Q: What are the two sequences?

A: The target is a DUF2190 family protein from Eubacteriales, possibly a single domain of it: MNYNQIGDVTATFRTSGNVLVGDLVSLKENSTVQSAAADEEIIGVCVSKNGIYAGVQVRGGVTVACADSALKVGYRQLKAAADNKIALGTAGAYHLVVSVDTAAETAMVLL

The starting binder is an antibody Fv: VH: QVQLVQSGAEVAKPGTSVKLSCKASGYTLDDSSMQWVKQRPGQGLEWIGTIDLKDGDTGYAQKFQGKATLTADKSSKTVYMHLSSLASEDSAVYYCARIEYGKRYSKVYWGQGTSVTVSS VL: DIVMTQSHLSMSTSLGDPVSITCKASQDLLYGLAWYQQKPGQSPRRLIYSARRRDIGVPDRFTGSGAGTDFTFTISSVQAEDLAVYYCQQHIKKPRTFGGGTKLEIK

In silico complex, binder last:
């Protein structure tokens, strides 16, 4: 089942550092994103880049790599991990984990 | 910066075992893993397995389950790979590679390789 | 296990020319692919990770692109020191399998 483009919302942010398409991103400061660091709140995924500006998908479904083999479906608190992965958090926003592919170590989540 | 130094070359008889070491020096991160890679002469790279240096968890490629065993000594910053029941196909150079999981991006460091020769 | 396929075992090129090496994965990696260089007699060196990010100290002539199952590694202007075997490796799941390698020969 494909959840891409269902309810997707994209907004433009300035970038700090070398944000690339496919990066999970966090807010660094007003209207500025950076590639998400471990333990940071995930606000979205970079889907386009033009100079120092990034288009960031802030809502909708995305497939992301998992750092945590214990991730399960359902509403889960998520945080970033190194190397563009998600991990289970103990605080922050809940995201619906729609599916987990344990063989590929990926998950489909709604932002 | 991390440097990895591997133990010296080994010559062994079929059916015996060998224990290779990989020692890290310099400033190291706790959130790291050590992976091992095999390369037969004139052949490509083959992933053997990994050991998580934070909690000791291991994972192996199916081909190497029962053949390779990874252990770590955190106090000496050394990882060991035990190869059992040596056969001619185990003759290769074995590399260790340390992955340090930084804040955003991992860094990878490689040892110099250890040659293992299995001869009758 | 994820099978990584490099379709060319070797490639010949001239100094200053571009070259591209491809790698195909048996399943979706997202961006979870690295490119390694191994010069004769040396340990491997990671050049590219996350499909498109250069490692520290890697010259700008080395680039990576692609996502999913199809990946490309490009040297924009080949230099003499680029004589090596180039391997892709997926780093999304264990075992973290390598491609078979592509040997770059310089005329």
């Amino acid at each position: 089942m494909n959840y891409n483009q269902i309810g997707d919302v994209t907004a433009t942010f300035r970038t700090s550092g070398n944000v690339l398409v496919g990066d999970l991103v966090s807010l660094k400061e007003n209207s500025t994103v950076q590639s998400a660091a471990a333990d940071e709140e995930i606000i979205g995924v970079c889907v386009s880049k033009n100079g120092i500006y990034a288009g960031v998908q802030v809502r909708g479904g995305v497939t992301v790599a998992c750092a945590d083999s214990a991730l399960k479906v359902g509403y889960r608190q998520l945080k970033a991990a190194a190397d563009n992965k998600i991990a289970l958090g103990t605080a922050g926003a809940y995201h619906l984990v729609v599916s987990v592919d344990t063989a590929a170590e990926t998950a489909m989540v709604l932002l | 910066q991390v440097q990895l130094v591997q133990s010296g070359a080994e010559v062994a008889k079929p059916g015996t075992s060998v224990k290779l070491s990989c020692k890290a020096s310099g400033y190291t991160l706790d959130d790291s893993s050590m992976q091992w890679v095999k390369q037969r002469p004139g052949q490509g790279l083959e992933w053997i397995g990994t050991i998580d240096l934070k909690d000791g968890d291991t994972g192996y490629a199916q081909k190497f389950q029962g053949k390779a065993t990874l252990t770590a000594d955190k106090s000496s910053k050394t990882v060991y790979m035990h190869l059992s029941s040596l056969a001619s196909e185990d003759s290769a150079v074995y590399y260790c590679a340390r992955i340090e999981y930084g804040k955003r991006y991992s860094k990878v460091y490689w040892g110099q390789g250890t040659s293992v020769t299995v001869s009758s | 296990d994820i099978v990584m396929t490099q379709s060319h075992l070797s490639m010949s090129t001239s100094l200053g020319d571009p070259v591209s090496i491809t790698c195909k994965a048996s399943q979706d990696l997202l961006y979870g692919l690295a490119w390694y260089q191994q010069k004769p007699g040396q340990s491997p060196r990671r050049l590219i990770y996350s499909a498109r990010r250069r490692d520290i100290g890697v010259p700008d002539r080395f680039t990576g692109s692609g996502a999913g199952t199809d990946f490309t590694f490009t040297i924009s202007s080949v230099q003499a020191e680029d004589l090596a075997v180039y391997y892709c490796q997926q780093h999304i799941k264990k075992p973290r399998t390598f491609g078979g390698g592509t040997k770059l020969e310089i005329k």

Q: Where is the site?

A: It spans target residues N18 to D23, Q34 to E40, T63 to A65, A82 to K85 and A103 to T106, facing heavy CDR-H3 and all three light CDRs. Binder residues are always marked heavy or light, and numbering is sequential along each chain. All structures and binding outcomes here are computed, not measured.

Q: Take heavy Y105F + light L30I + light Y31T + light R53Y. Heavy Y105 hydrogen-bonds to target S35, light L30 lies against T63 to A65, and light Y31 against G22. Light R53 touches L20, bonds to S35 and the N18 backbone, and salt-bridges D23. Is this variant predicted to bind better or worse than the parent, the best design so far?

A: Far worse, by prediction. No reliable complex emerges, and the blame cannot be divided among the mutations.

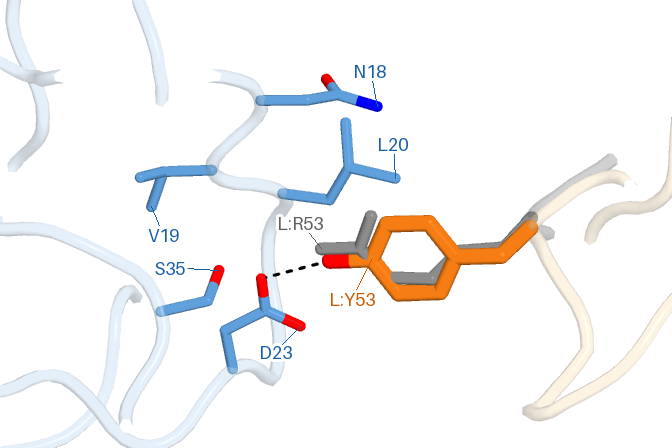
Light R53Y near target N18, L20, D23 and S35, with the old side chain gray, the new one orange and target residues blue. The close-ups each come from a single predicted structure, whose polar contacts are dashed; the discussion ignores those that don't recur across predictions.

Q: In CDR-L2, light R52 rests on target L20, bonds to the V21 backbone and salt-bridges D23. Categorise the predicted effect of light R52Y: affinity-enhancing, reducing or neutral?

A: Strongly affinity-reducing, as computed. The binding position becomes uncertain. Tyrosine probably cannot replace arginine's positive charge and flexible hydrogen-bond donors.

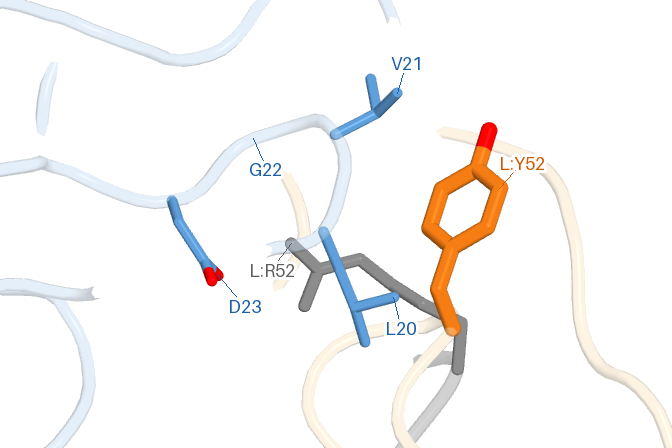
Light R52Y beside target L20, V21, G22 and D23.

Q: Light Y31, in CDR-L1, covers target G22. What's the effect of light Y31S?

A: Negative, in the prediction. Serine makes no lasting contact. Glycine leaves its backbone exposed for a flat ring to cover, and serine is probably too short.

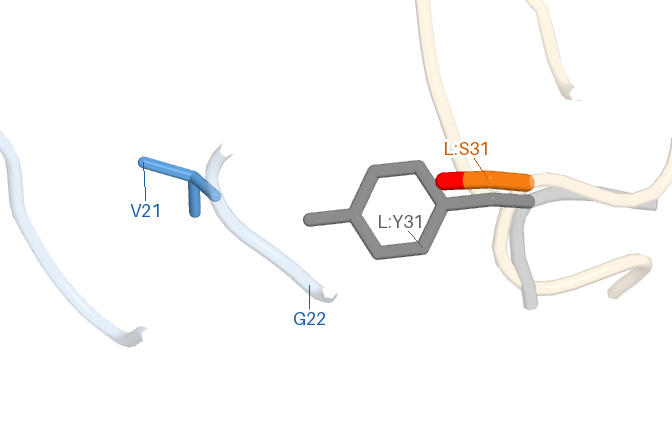
Light Y31S near target V21 and G22.

Q: Suppose someone swapped in heavy L29S + heavy G56D + light K93R + light P95L. Only light K93, in CDR-L3, engages the target, lying along A103 to E105 and bonding to the A103 backbone. Would that be an upgrade?

A: Yes, a large predicted upgrade, and this becomes the parent. Light R93 keeps the A103 bond and adds a salt bridge to target E105, while the other new residues stay clear. The backbones of light I92 and light K94 gain bonds to target K85 and E105. Light Y31 eases off G22, light I92 leaves T106, and light R52 loses its D23 bridge. Arginine's charge pairing or a loop relaxed by losing proline could help, but no mutation is isolated.

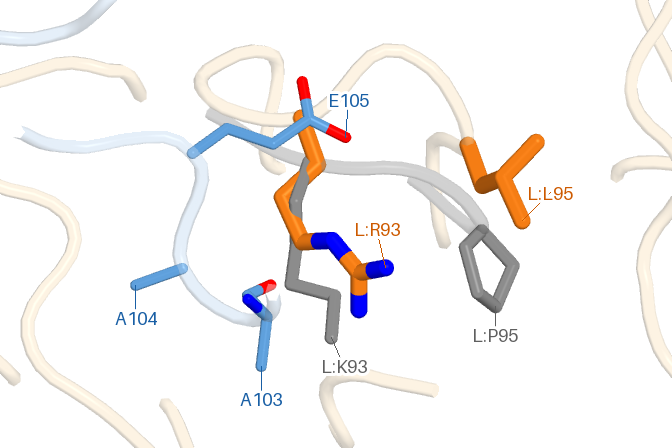
Light K93R and light P95L near target A103, A104 and E105.

Q: Light Y31 now only brushes target V21 and G22. Would light Y31R be expected to tighten or loosen the grip?

A: The prediction is that it loosens it. Arginine meets G22 and bonds to the V21 backbone, and light R53 gains a bond to S35, but light R52 loses both L20 and V21. The newcomer may simply displace a useful neighbour.

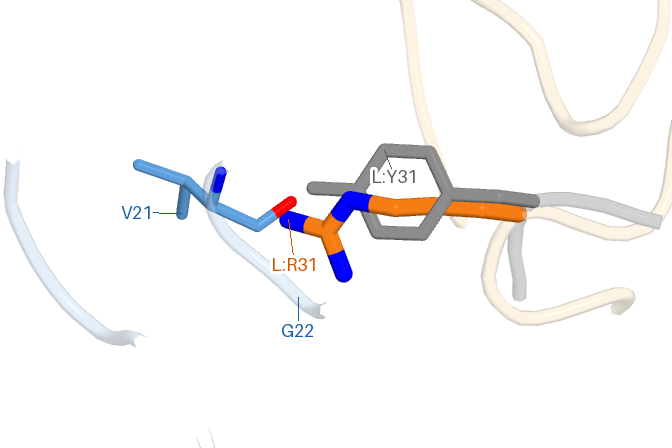
Light Y31R beside target V21 and G22.

Q: Consider heavy Y101F + light L30I + light R52Y + light I92S. Heavy Y101 grazes target A82, light L30 covers T63 to A65, light R52 holds L20 and V21, and light I92 touches A65 and bonds to K85 through its backbone. What's this likely to do to binding?

A: Likely diminish it greatly, with no dependable complex modelled. Light R52Y did that alone earlier, so it may be sufficient here.

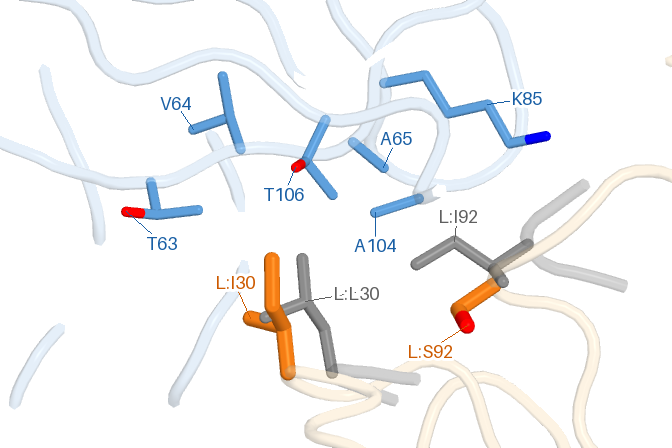
Light L30I and light I92S near target T63, V64, A65, K85 and T106.

Q: Heavy Y105 hydrogen-bonds to target S35. Is the variant with heavy Y105F alone predicted to bind better or worse?

A: Neither; it is predicted about the same, and the parent stays. Phenylalanine only skims S35 and D83, while light L30 gains T106, light Y31 regains G22 and light R52 recovers its D23 bridge. The hydroxyl appears dispensable.

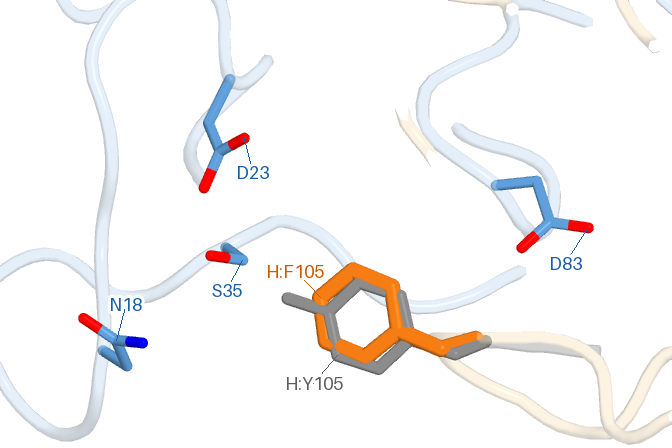
Heavy Y105F near target N18, D23, S35 and D83.

Q: How would you categorise light Y31M, replacing the ring that skims target V21 and G22?

A: Affinity-reducing, by prediction. Methionine just reaches V21, and light R52 loses L20, although light R53 gains S35. With serine and arginine also behind, the ring may matter for bracing its surroundings.

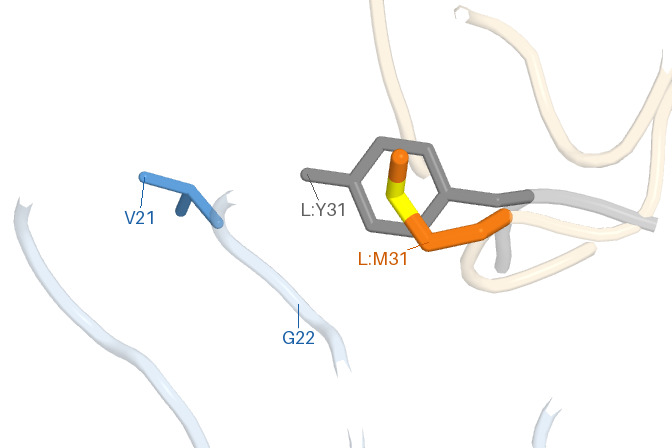
Light Y31M near target V21 and G22.

Q: What's the effect of heavy Y105D, at the tyrosine bonded to target S35?

A: Negative, as modelled. Aspartate finds no stable partner, and CDR-H3 shifts. Heavy R104 loses its packing against S35 and its backbone bond to D83, and heavy K103 its backbone bond to A38, in exchange for contacts with Q34, A37 and A82. Losing the ring probably unsettles the loop, and nearby target D23 and D83 may repel the acid.

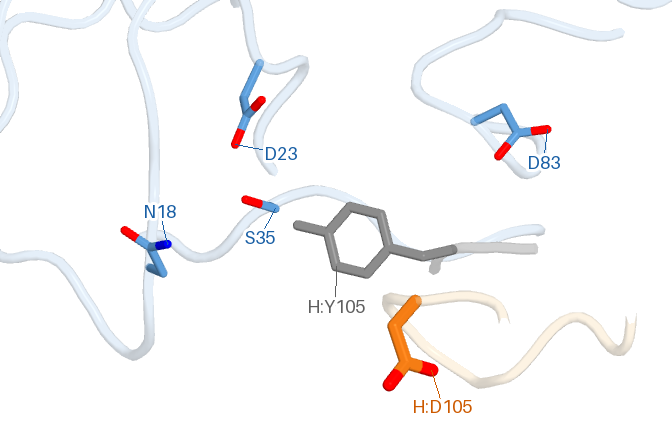
Heavy Y105D near target D23, S35 and D83.

Q: Suppose we take heavy R104F + heavy Y105K + light R53N + light H91N. Heavy R104 lies on target S35 and A37 and bonds to the S35 and D83 backbones, and heavy Y105 bonds to S35. Light R53 holds N18, L20 and D23, and light H91's backbone bonds to K85. An upgrade?

A: No, a large predicted downgrade, without a credible binding position. Removing well-connected arginines is a plausible cause, though neither is tested alone.

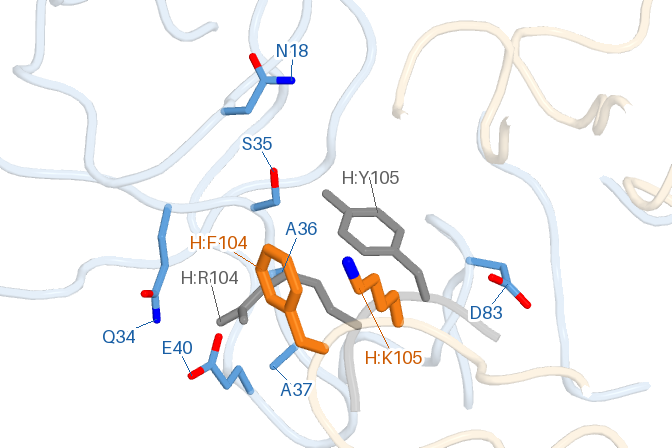
Heavy R104F and heavy Y105K near target S35, A37 and D83.

Q: Heavy K103 bonds to target A38, backbone to backbone. Would heavy K103V tighten or loosen the modelled grip?

A: Tighten it, by prediction, so the mutation joins the parent. Valine sits lightly by A38 and A82, and light R53 gains a bond to S35. These contacts hardly explain the gain. Perhaps a compact nonpolar side chain suits the alanines, or steadies the loop.

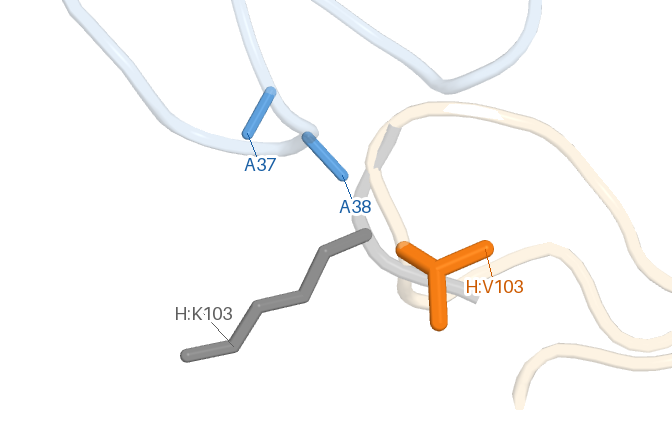
Heavy K103V beside target A37 and A38.

Q: Consider heavy Y101H + heavy Y105D + light Q27R + light R53N. Heavy Y101 grazes target A38 and A82, heavy Y105 bonds to S35, light Q27 brushes A103 and A104, and light R53 holds N18, L20, D23 and S35. What's the likely effect?

A: Predicted binding falls sharply, and the modelled complex is unreliable. Heavy Y105D was already unfavorable alone, and asparagine at light 53 cannot salt-bridge D23, which may add to the damage.

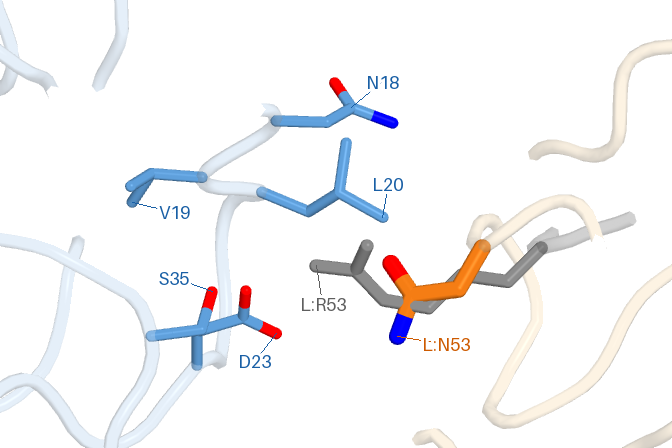
Light R53N near target N18, L20, D23 and S35.

Q: Is heavy R104P + light R52K + light R53N + light R93K expected to bind better or worse? Heavy R104 holds target S35, A37 and D83, light R52 holds L20, V21 and D23, light R53 holds N18, L20, D23 and S35, and light R93 holds A103 and E105.

A: Far worse is the prediction, with no settled placement. Proline cannot donate a backbone hydrogen bond and lysine offers fewer donors than arginine, but the individual costs are unknown.

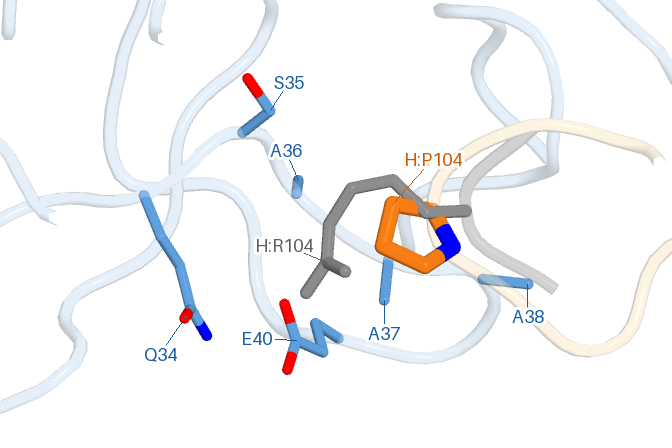
Heavy R104P near target S35, A37 and A38.

Q: Light G32, in CDR-L1, has no persistent contact with the target. Which category fits light G32Q?

A: Affinity-enhancing, as computed, and it is carried forward. Glutamine nestles against target A65 and K85 and bonds to the D83 backbone. Light Q27 also settles on A104, and light I92 on T106. The side chain seems to fill empty space while giving its amide a partner.

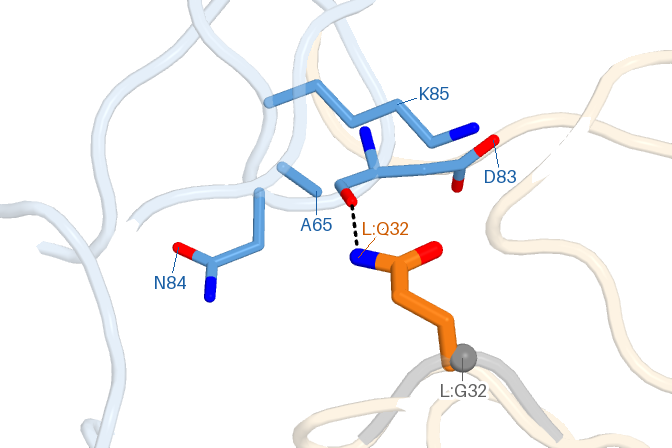
Light G32Q among target A65, D83, N84 and K85.

Q: Heavy Y105 now only skims target D23, S35 and D83. The effect of heavy Y105G?

A: Negative, by prediction. Glycine just grazes A82 and D83. Heavy R104 moves toward Q34 and salt-bridges E40, but loses its S35 packing and D83 backbone bond, as it did with aspartate. Since phenylalanine is tolerated, the ring probably holds heavy R104 in place.

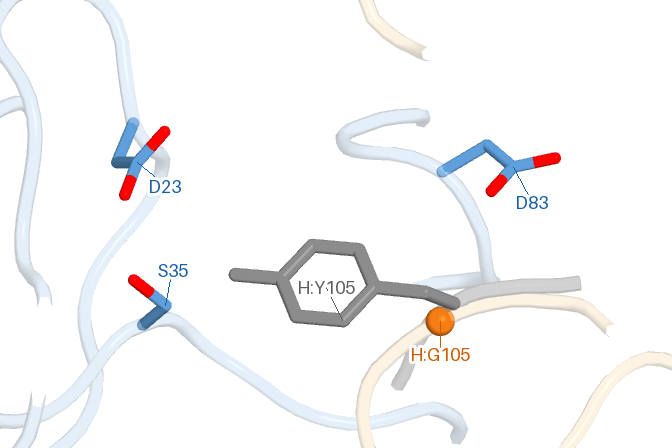
Heavy Y105G near target D23, S35 and D83.

Q: Light L30 fits against target T63, V64 and A65. Would swapping in light L30Y be an upgrade?

A: No, the computed downgrade is large. Tyrosine leaves that strand for T106, which light I92 loses. The ring is probably too bulky for leucine's place.

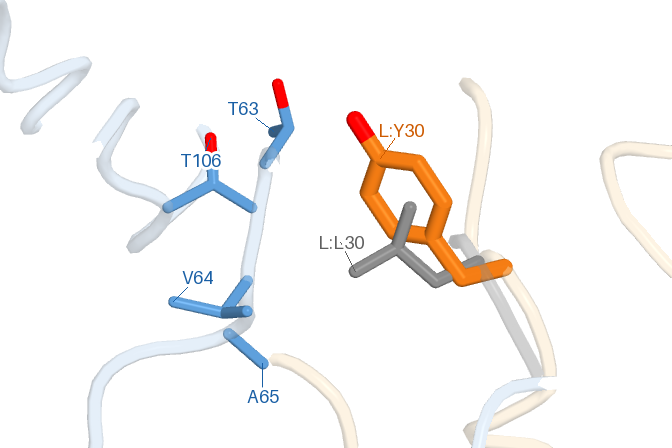
Light L30Y near target T63, V64, A65 and T106.

Q: Take light Q32Y + light R52K + light H91K + light K94Q. Light Q32 meets target A65, D83 and K85, light R52 holds L20 and V21, light H91's backbone bonds to K85, and light K94 brushes E105. Is the predicted grip tighter or looser?

A: Much looser, by prediction. Light Y32 touches A65, N84 and K85, trading the D83 bond for bonds to the A65 and N84 backbones. Light K52 keeps L20 but loses V21, light K91 keeps the K85 bond, and light Q94's backbone bonds to E105. Meanwhile light Q27 loses A104, light L30 loses A65, and light I92 its K85 bond. The tyrosine may crowd its neighbours, though no single cause is established.

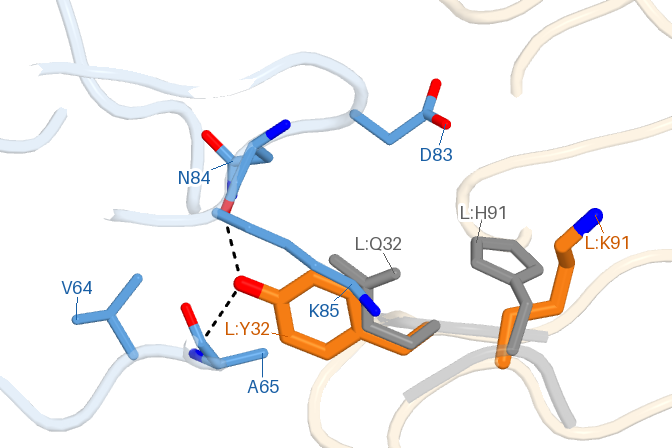
Light Q32Y and light H91K near target A65, D83, N84 and K85.

Q: What's light K94R likely to do, given that the lysine only brushes target E105?

A: Likely nothing; predicted binding is about level, so the parent stays. The new bond to E105 comes from the backbone, suggesting that the choice between these side chains matters little.

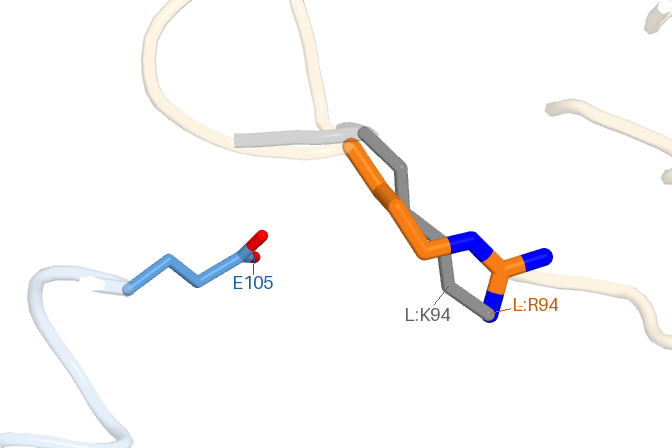
Light K94R beside target E105.

Q: Which design is best overall?

A: The one carrying heavy L29S + heavy G56D + heavy K103V + light G32Q + light K93R + light P95L. It is predicted to bind far better than the start, with a confidently modelled interface: VH: QVQLVQSGAEVAKPGTSVKLSCKASGYTSDDSSMQWVKQRPGQGLEWIGTIDLKDDDTGYAQKFQGKATLTADKSSKTVYMHLSSLASEDSAVYYCARIEYGVRYSKVYWGQGTSVTVSS VL: DIVMTQSHLSMSTSLGDPVSITCKASQDLLYQLAWYQQKPGQSPRRLIYSARRRDIGVPDRFTGSGAGTDFTFTISSVQAEDLAVYYCQQHIRKLRTFGGGTKLEIK

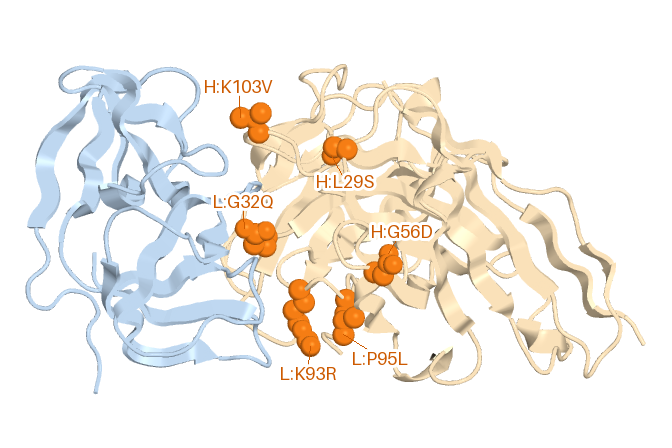
The final complex, with the target pale blue, the binder pale orange and side chains that differ from the start as orange spheres.

Q: What does this target want from a binder?

A: The predictions favor arginines where the target offers acids and exposed backbone: light R52 at L20 and V21, light R53 at N18 and D23, light R93 at A103 and E105, and heavy R104 at S35, A37 and D83. Of these, only light R52 was changed alone. Heavy S106 also bonds to target D83, and the backbones of light H91 and light I92 to K85, though neither role is tested separately.

Around target T63 to A65 they favor aliphatic packing from light L30 and light I92, with glutamine at light 32 reaching D83. They prefer valine to lysine at heavy 103, tyrosine at light 31, and either tyrosine or phenylalanine at heavy 105.

They disfavor tyrosine at light 30 or light 52, losing the ring at light 31 or heavy 105, and new contacts that come at the cost of a neighbour's established ones.